# Side-chain replacements in a nanobody against a Cystobacterineae endonuclease-like protein

Target, an endonuclease-like protein from Cystobacterineae: MLSNEVVEAVYDKCDGKCRYCGKKLSFSNYGLYGARGSWQIDYSRSRMNGGTNHMNNLFPACIPCNQEKGGRNGKSYIQARRAQNQHVPTPEKPCLWEWLFG

Starting nanobody (the binder), numbered sequentially: QVQLQESGGGLVQAGGSLRLSCAASGSVSSIRAMGWYRQAPGKQRELLASIIRSVPMGYADSVKDRFTISRDNAKNTVYLQINSLKPEDTAVYYCNSARYGSGGSPESYWGQGTQVTVSS

All structures were modelled, and computation rather than measurement decided whether a replacement strengthened, weakened or maintained binding.

## A98Y

The predicted effect of A98Y, in the binder's CDR3, was neutral. Alanine packed against target L96 and L100, whereas tyrosine met L96 and W99, exchanging one hydrophobic partner for another. The parent sequence was kept.

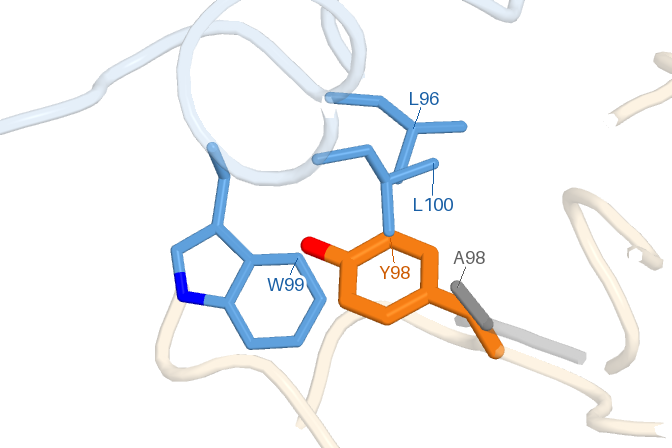
A98Y beside target L96, W99 and L100, with the old side chain gray, the new one orange and target residues blue. In every panel, a dashed line is a polar contact in that particular model; the text follows the consensus of the predictions, so the two can differ.

## E107L

E107L, also in CDR3, left predicted binding essentially unchanged and was not adopted. Glutamate only grazed target W99, and leucine found no stable partner, suggesting a peripheral position.

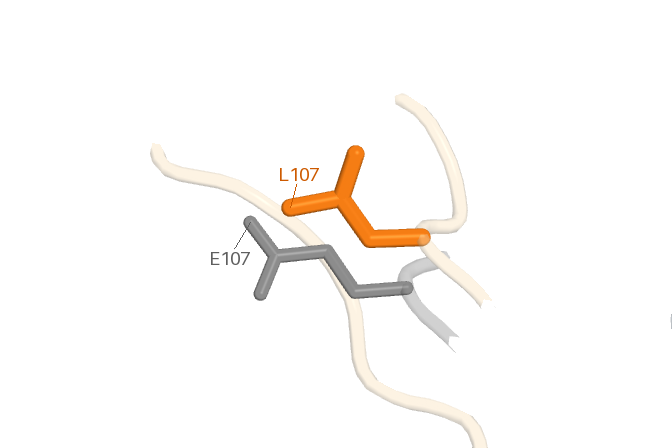
E107L, with no target residue near enough to draw.

## S54V

For S54V in CDR2, the predicted effect was negligible. Valine rested against target E5, which serine had only brushed, and binder R53 gained packing against target D12. Serine was nevertheless retained.

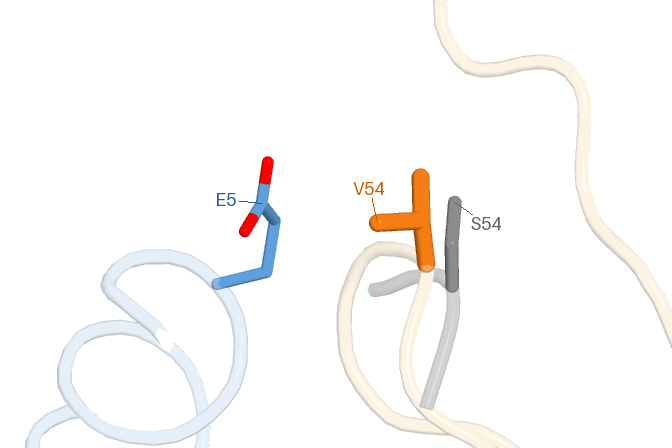
S54V beside target E5.

## R53H

The CDR2 replacement R53H was predicted to be neutral. Arginine lay against target E8 and A9 and formed salt bridges with E8 and D12. Histidine instead packed against and hydrogen-bonded to D12, while binder I52 gained contact with target W97, possibly compensating. The parent sequence stood.

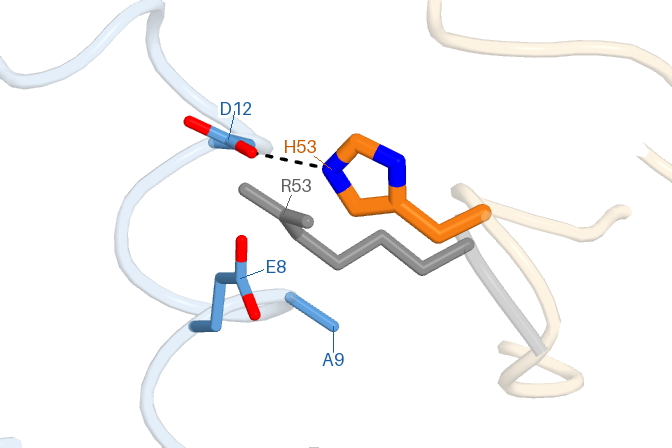
R53H with target E8, A9 and D12.

## G58E

G58E in CDR2 had no appreciable predicted effect. Glycine made no lasting contact, and glutamate reached target N56, but this packing apparently added little. It was not carried forward.

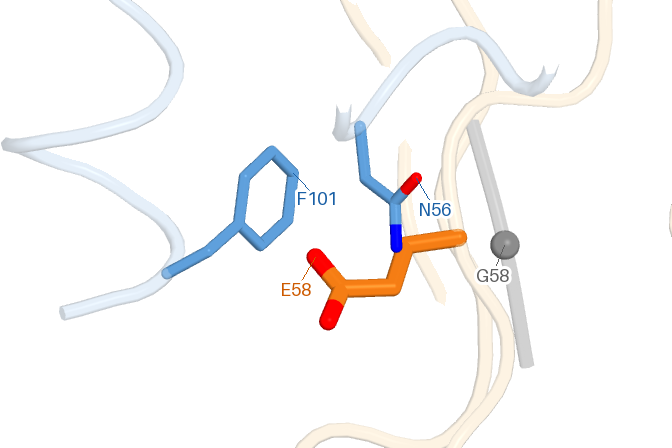
G58E with target N56 and F101.

## R32Q

With R32Q in CDR1, the predicted effect was again neutral, and arginine was kept. Its packing against target L96 gave way to glancing contacts with D12, D15 and L96, so it was probably dispensable.

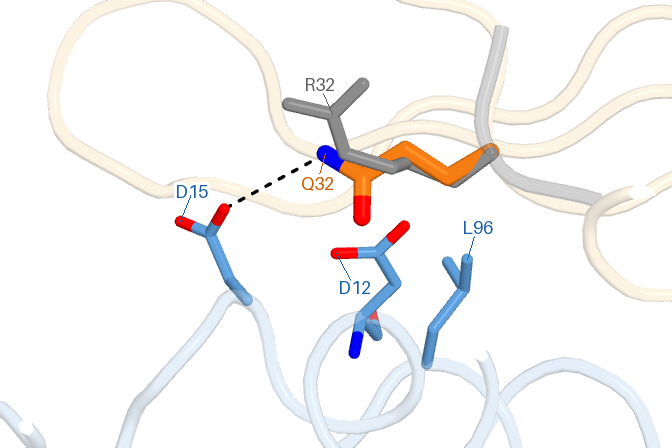
R32Q with target D12, D15 and L96.

## S50I, R53V and G104A

Combining S50I and R53V in CDR2 with G104A in CDR3 had a strongly negative predicted effect, and the candidate was dropped. In the parent sequence, S50 lay against target F101, R53 paired with target E8 and D12, and G104 skimmed target K93. Valine cannot form salt bridges and isoleucine might have crowded F101, but without a reliable binding pose the cause remained unresolved.

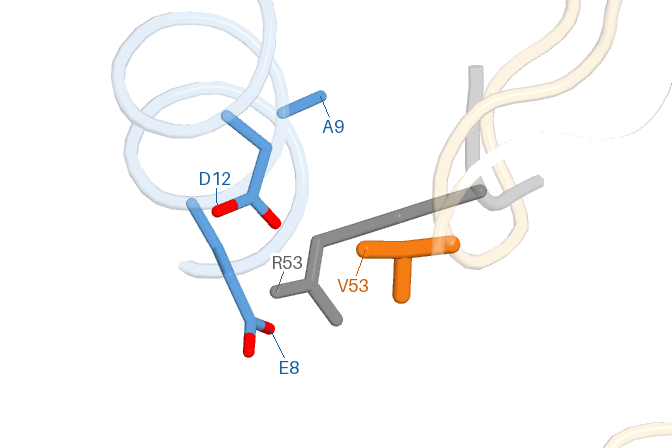
R53V with target E8, A9 and D12.

## Y100M

Y100M in CDR3 had a positive predicted effect and gave the new parent sequence. Tyrosine packed against target C14, D15, K93 and L96 and hydrogen-bonded to the L96 backbone; methionine retained only the packing with D15 and L96. However, binder S50 gained a hydrogen bond to target W97, and binder I52 reached target D12 and W97, although binder V55 lost target V6. The slimmer, flexible side chain may have let CDR2 settle more closely.

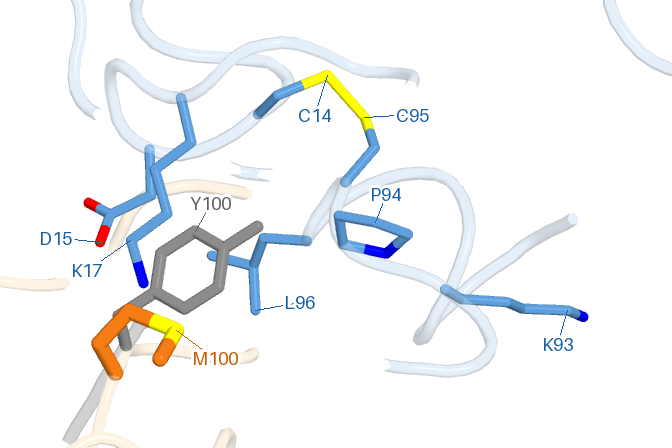
Y100M with target C14, D15, K17 and K93 through L96.

## N96K, R99Y and S108Q

The predicted effect of N96K, R99Y and S108Q, all in CDR3, was positive, and all entered the parent sequence. Asparagine had packed against target L100 and F101. Lysine kept F101 and hydrogen-bonded to the L100 backbone, a suitable role for a long chain ending in a donor. Binder position 108 switched from target W99 to L100, while position 99 still only brushed target L96. Binder A98 and P106 also gained contact with target F101 and L100, respectively. No single replacement could be credited.

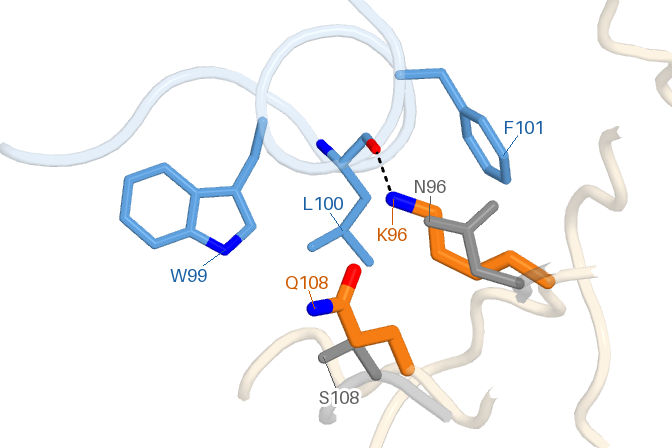
N96K and S108Q with target W99, L100 and F101.

## A98W

A98W in CDR3 produced a large negative predicted effect and was discarded. Alanine now packed against target L100 and F101, but tryptophan kept only L100. Binder Y37, in the framework, lost its F101 packing and its hydrogen bond to the L100 backbone, and binder S50 lost its bond to target W97. The indole probably disrupted the fit around F101. Tyrosine had been tolerated in the starting sequence, so the available room may depend on ring size or the surrounding residues.

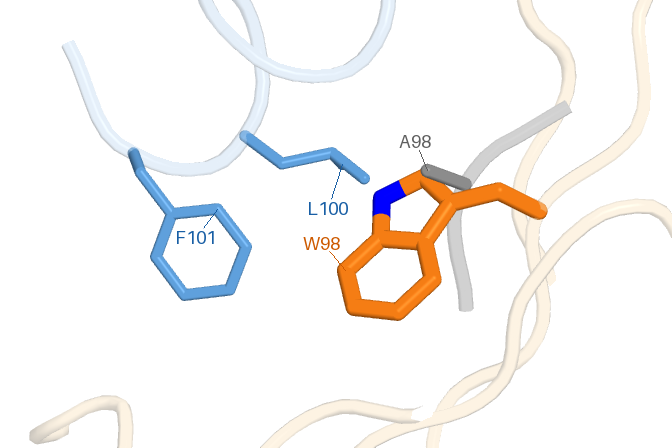
A98W with target L100 and F101.

## A98S, M100R and P106L

Together, the CDR3 replacements A98S, M100R and P106L were strongly negative in predicted effect and were not kept. Serine lost alanine's packing against target L100 and F101. Arginine formed a salt bridge with target D15 but gave up L96, and leucine held target L96 and W99 without proline's L100 contact. Hydrogen bonds from binder Y37, S50 and M57 also disappeared. The new charge pair apparently could not offset these combined losses.

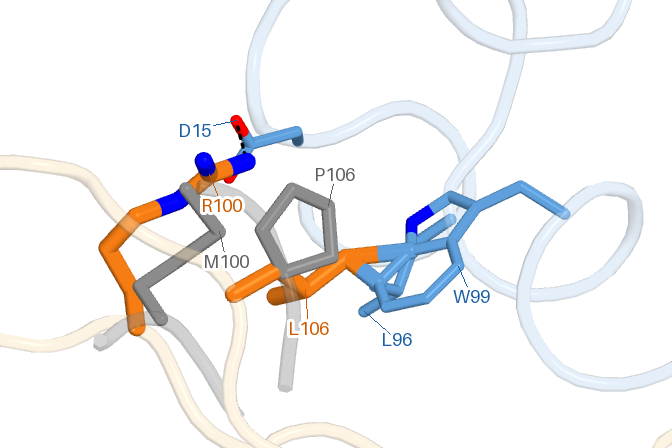
P106L and M100R with target D15, L96 and W99, the old binder laid onto the new pose.

## S54T

For S54T in CDR2, the predicted effect was negative, so serine stayed. Both side chains only grazed target E5, leaving the result unexplained. Similarly branched valine had been neutral in the starting sequence.

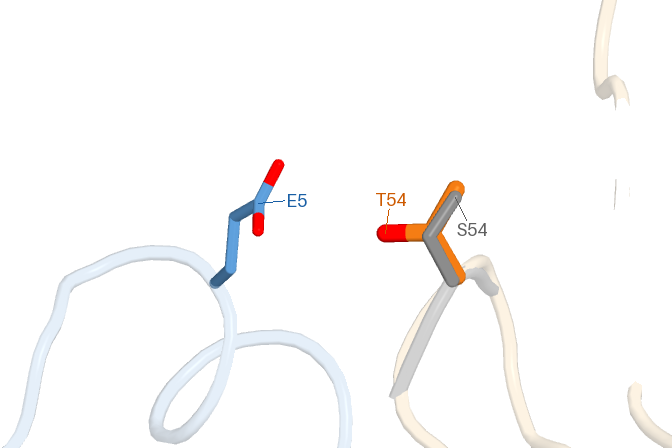
S54T beside target E5.

## K96Y

K96Y in CDR3 had a negative predicted effect, and lysine was retained. Tyrosine still packed against target F101 but lacked the hydrogen bond to the target L100 backbone. Binder A33 and Y37 lost F101, and Y37 lost its own bond to L100. A flexible donor seemed to suit this site better than a rigid ring.

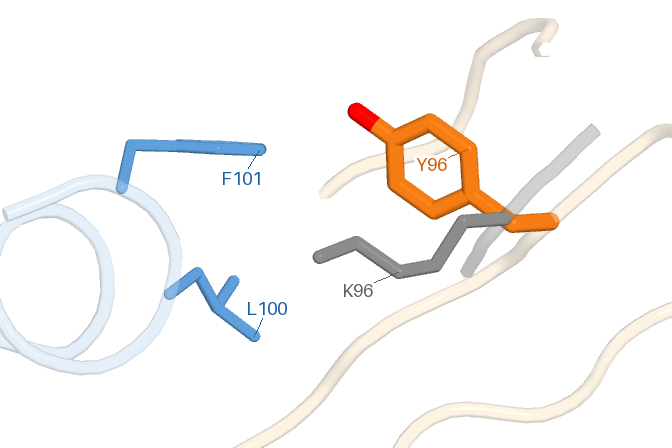
K96Y with target L100 and F101.

## A33I, V55D and Y99F

A large negative predicted effect followed A33I in CDR1, V55D in CDR2 and Y99F in CDR3, and the candidate was set aside. Previously, A33 packed against target F101, V55 against target E5, A9 and M55, and Y99 skimmed target L96. No dependable pose emerged. Crowding at F101, or a carboxylate on a partly nonpolar patch beside E5, could have contributed, but neither was isolated.

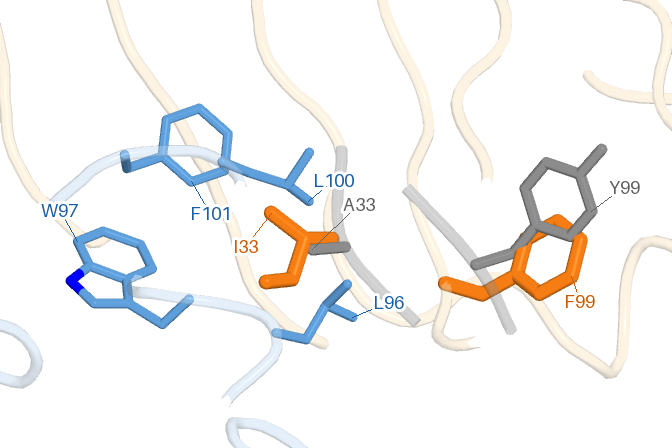
A33I and Y99F with target L96, W97, L100 and F101.

## G58N

The predicted effect of G58N in CDR2 was positive, and the candidate became the parent sequence. Where glycine had no steady partner, asparagine hydrogen-bonded to target E98. Its amide can donate to a carboxylate, which the glutamate tried earlier ordinarily cannot, and this may explain the difference. Binder M57 also gained packing against E98. Binder Y37 moved its hydrogen bond from the target L100 backbone to that of F101, and binder R32 left target D15 and L96 for W97.

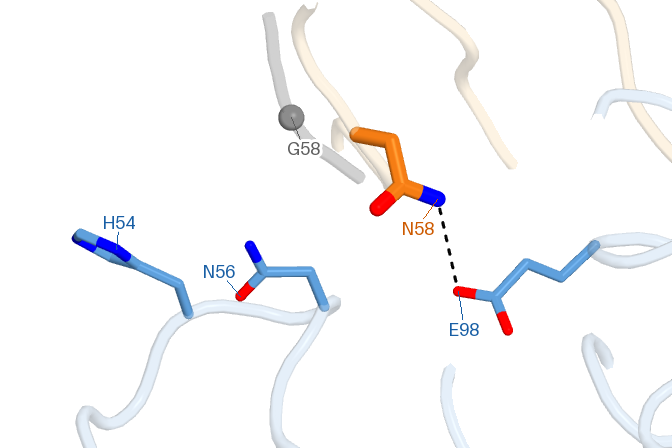
G58N with target H54, N56 and E98.

## S54H, V55G and N58K

The CDR2 combination S54H, V55G and N58K had a markedly negative predicted effect and was not adopted. It replaced a serine that brushed target E5, the valine covering target E5, V6, A9 and M55, and the asparagine bonded to target E98. Glycine removes packing surface and loosens loops, but the pose was too uncertain to identify a cause.

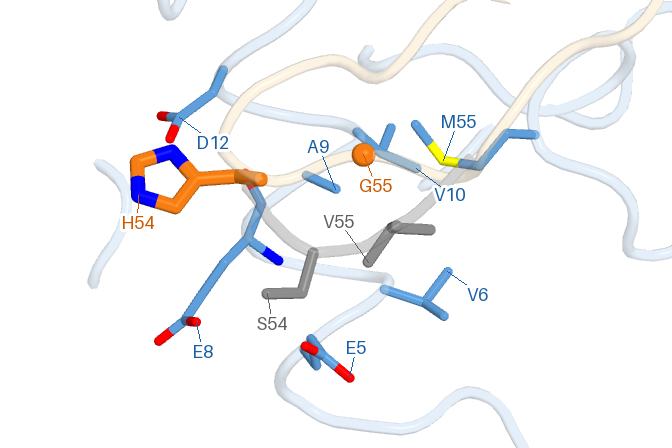
V55G and S54H with target E5, V6, E8, A9, V10, D12 and M55, the variant laid onto the earlier design's pose.

## R32F, G35M and S54H

R32F and G35M in CDR1, with S54H in CDR2, gave a strongly negative predicted effect, leaving the parent sequence in place. The pose shifted. Phenylalanine met target L96 and W99 rather than W97, and histidine lost serine's faint contact with target E5. Methionine packed against target L100 and F101, where glycine had only grazed F101, but binder A33 and Y37 lost F101. The added bulk may have displaced that ring, although the replacements were not separated.

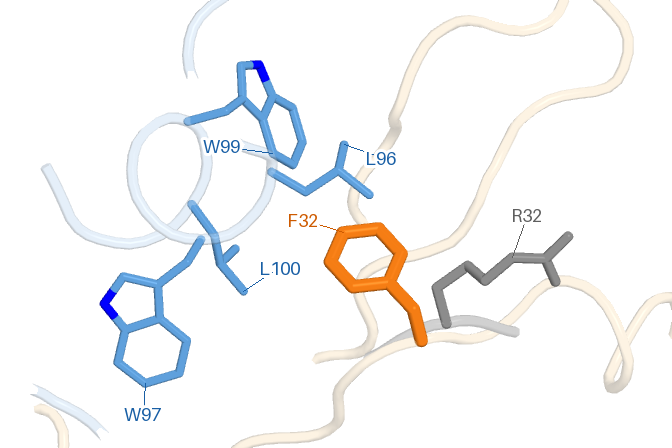
R32F with target L96, W97, W99 and L100.

## The resulting design

The best design carried G58N, N96K, R99Y, Y100M and S108Q. Its interface was modelled with confidence, and its predicted binding was far better than that of the starting nanobody.

Final sequence: QVQLQESGGGLVQAGGSLRLSCAASGSVSSIRAMGWYRQAPGKQRELLASIIRSVPMNYADSVKDRFTISRDNAKNTVYLQINSLKPEDTAVYYCKSAYMGSGGSPEQYWGQGTQVTVSS

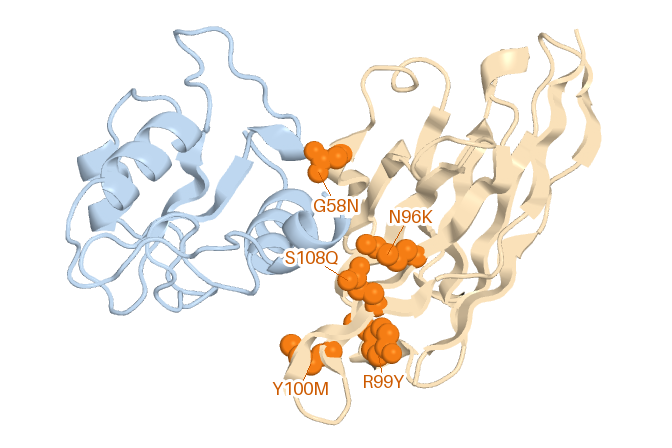
The final complex, with the target pale blue, the binder pale orange and side chains differing from the start as orange spheres.

## What the predictions favored

The predictions favored a close fit around the target's C-terminal helix. Target F101 was held by binder A33, Y37, L47, S50, K96 and A98, a mix of small side chains and framework hydrophobes, with Y37 and K96 hydrogen-bonding to the target backbone. Binder R32, A98, M100 and P106 covered target W97. Methionine was preferred to tyrosine at binder position 100, and asparagine at position 58 supplied a donor for target E98.

On the target's N-terminal helix, favored models placed nonpolar binder I52 and V55 against A9 and its neighbors. Binder R53 paired with target E8 and D12, although histidine served about as well in the starting sequence.

The predictions disfavored tryptophan at binder position 98, tyrosine at 96 and threonine at 54. Added bulk at 33, 35 or 50 and loss of V55 also warranted caution, but occurred only in combinations. New contacts tended not to help when they came at the expense of the fit around target F101.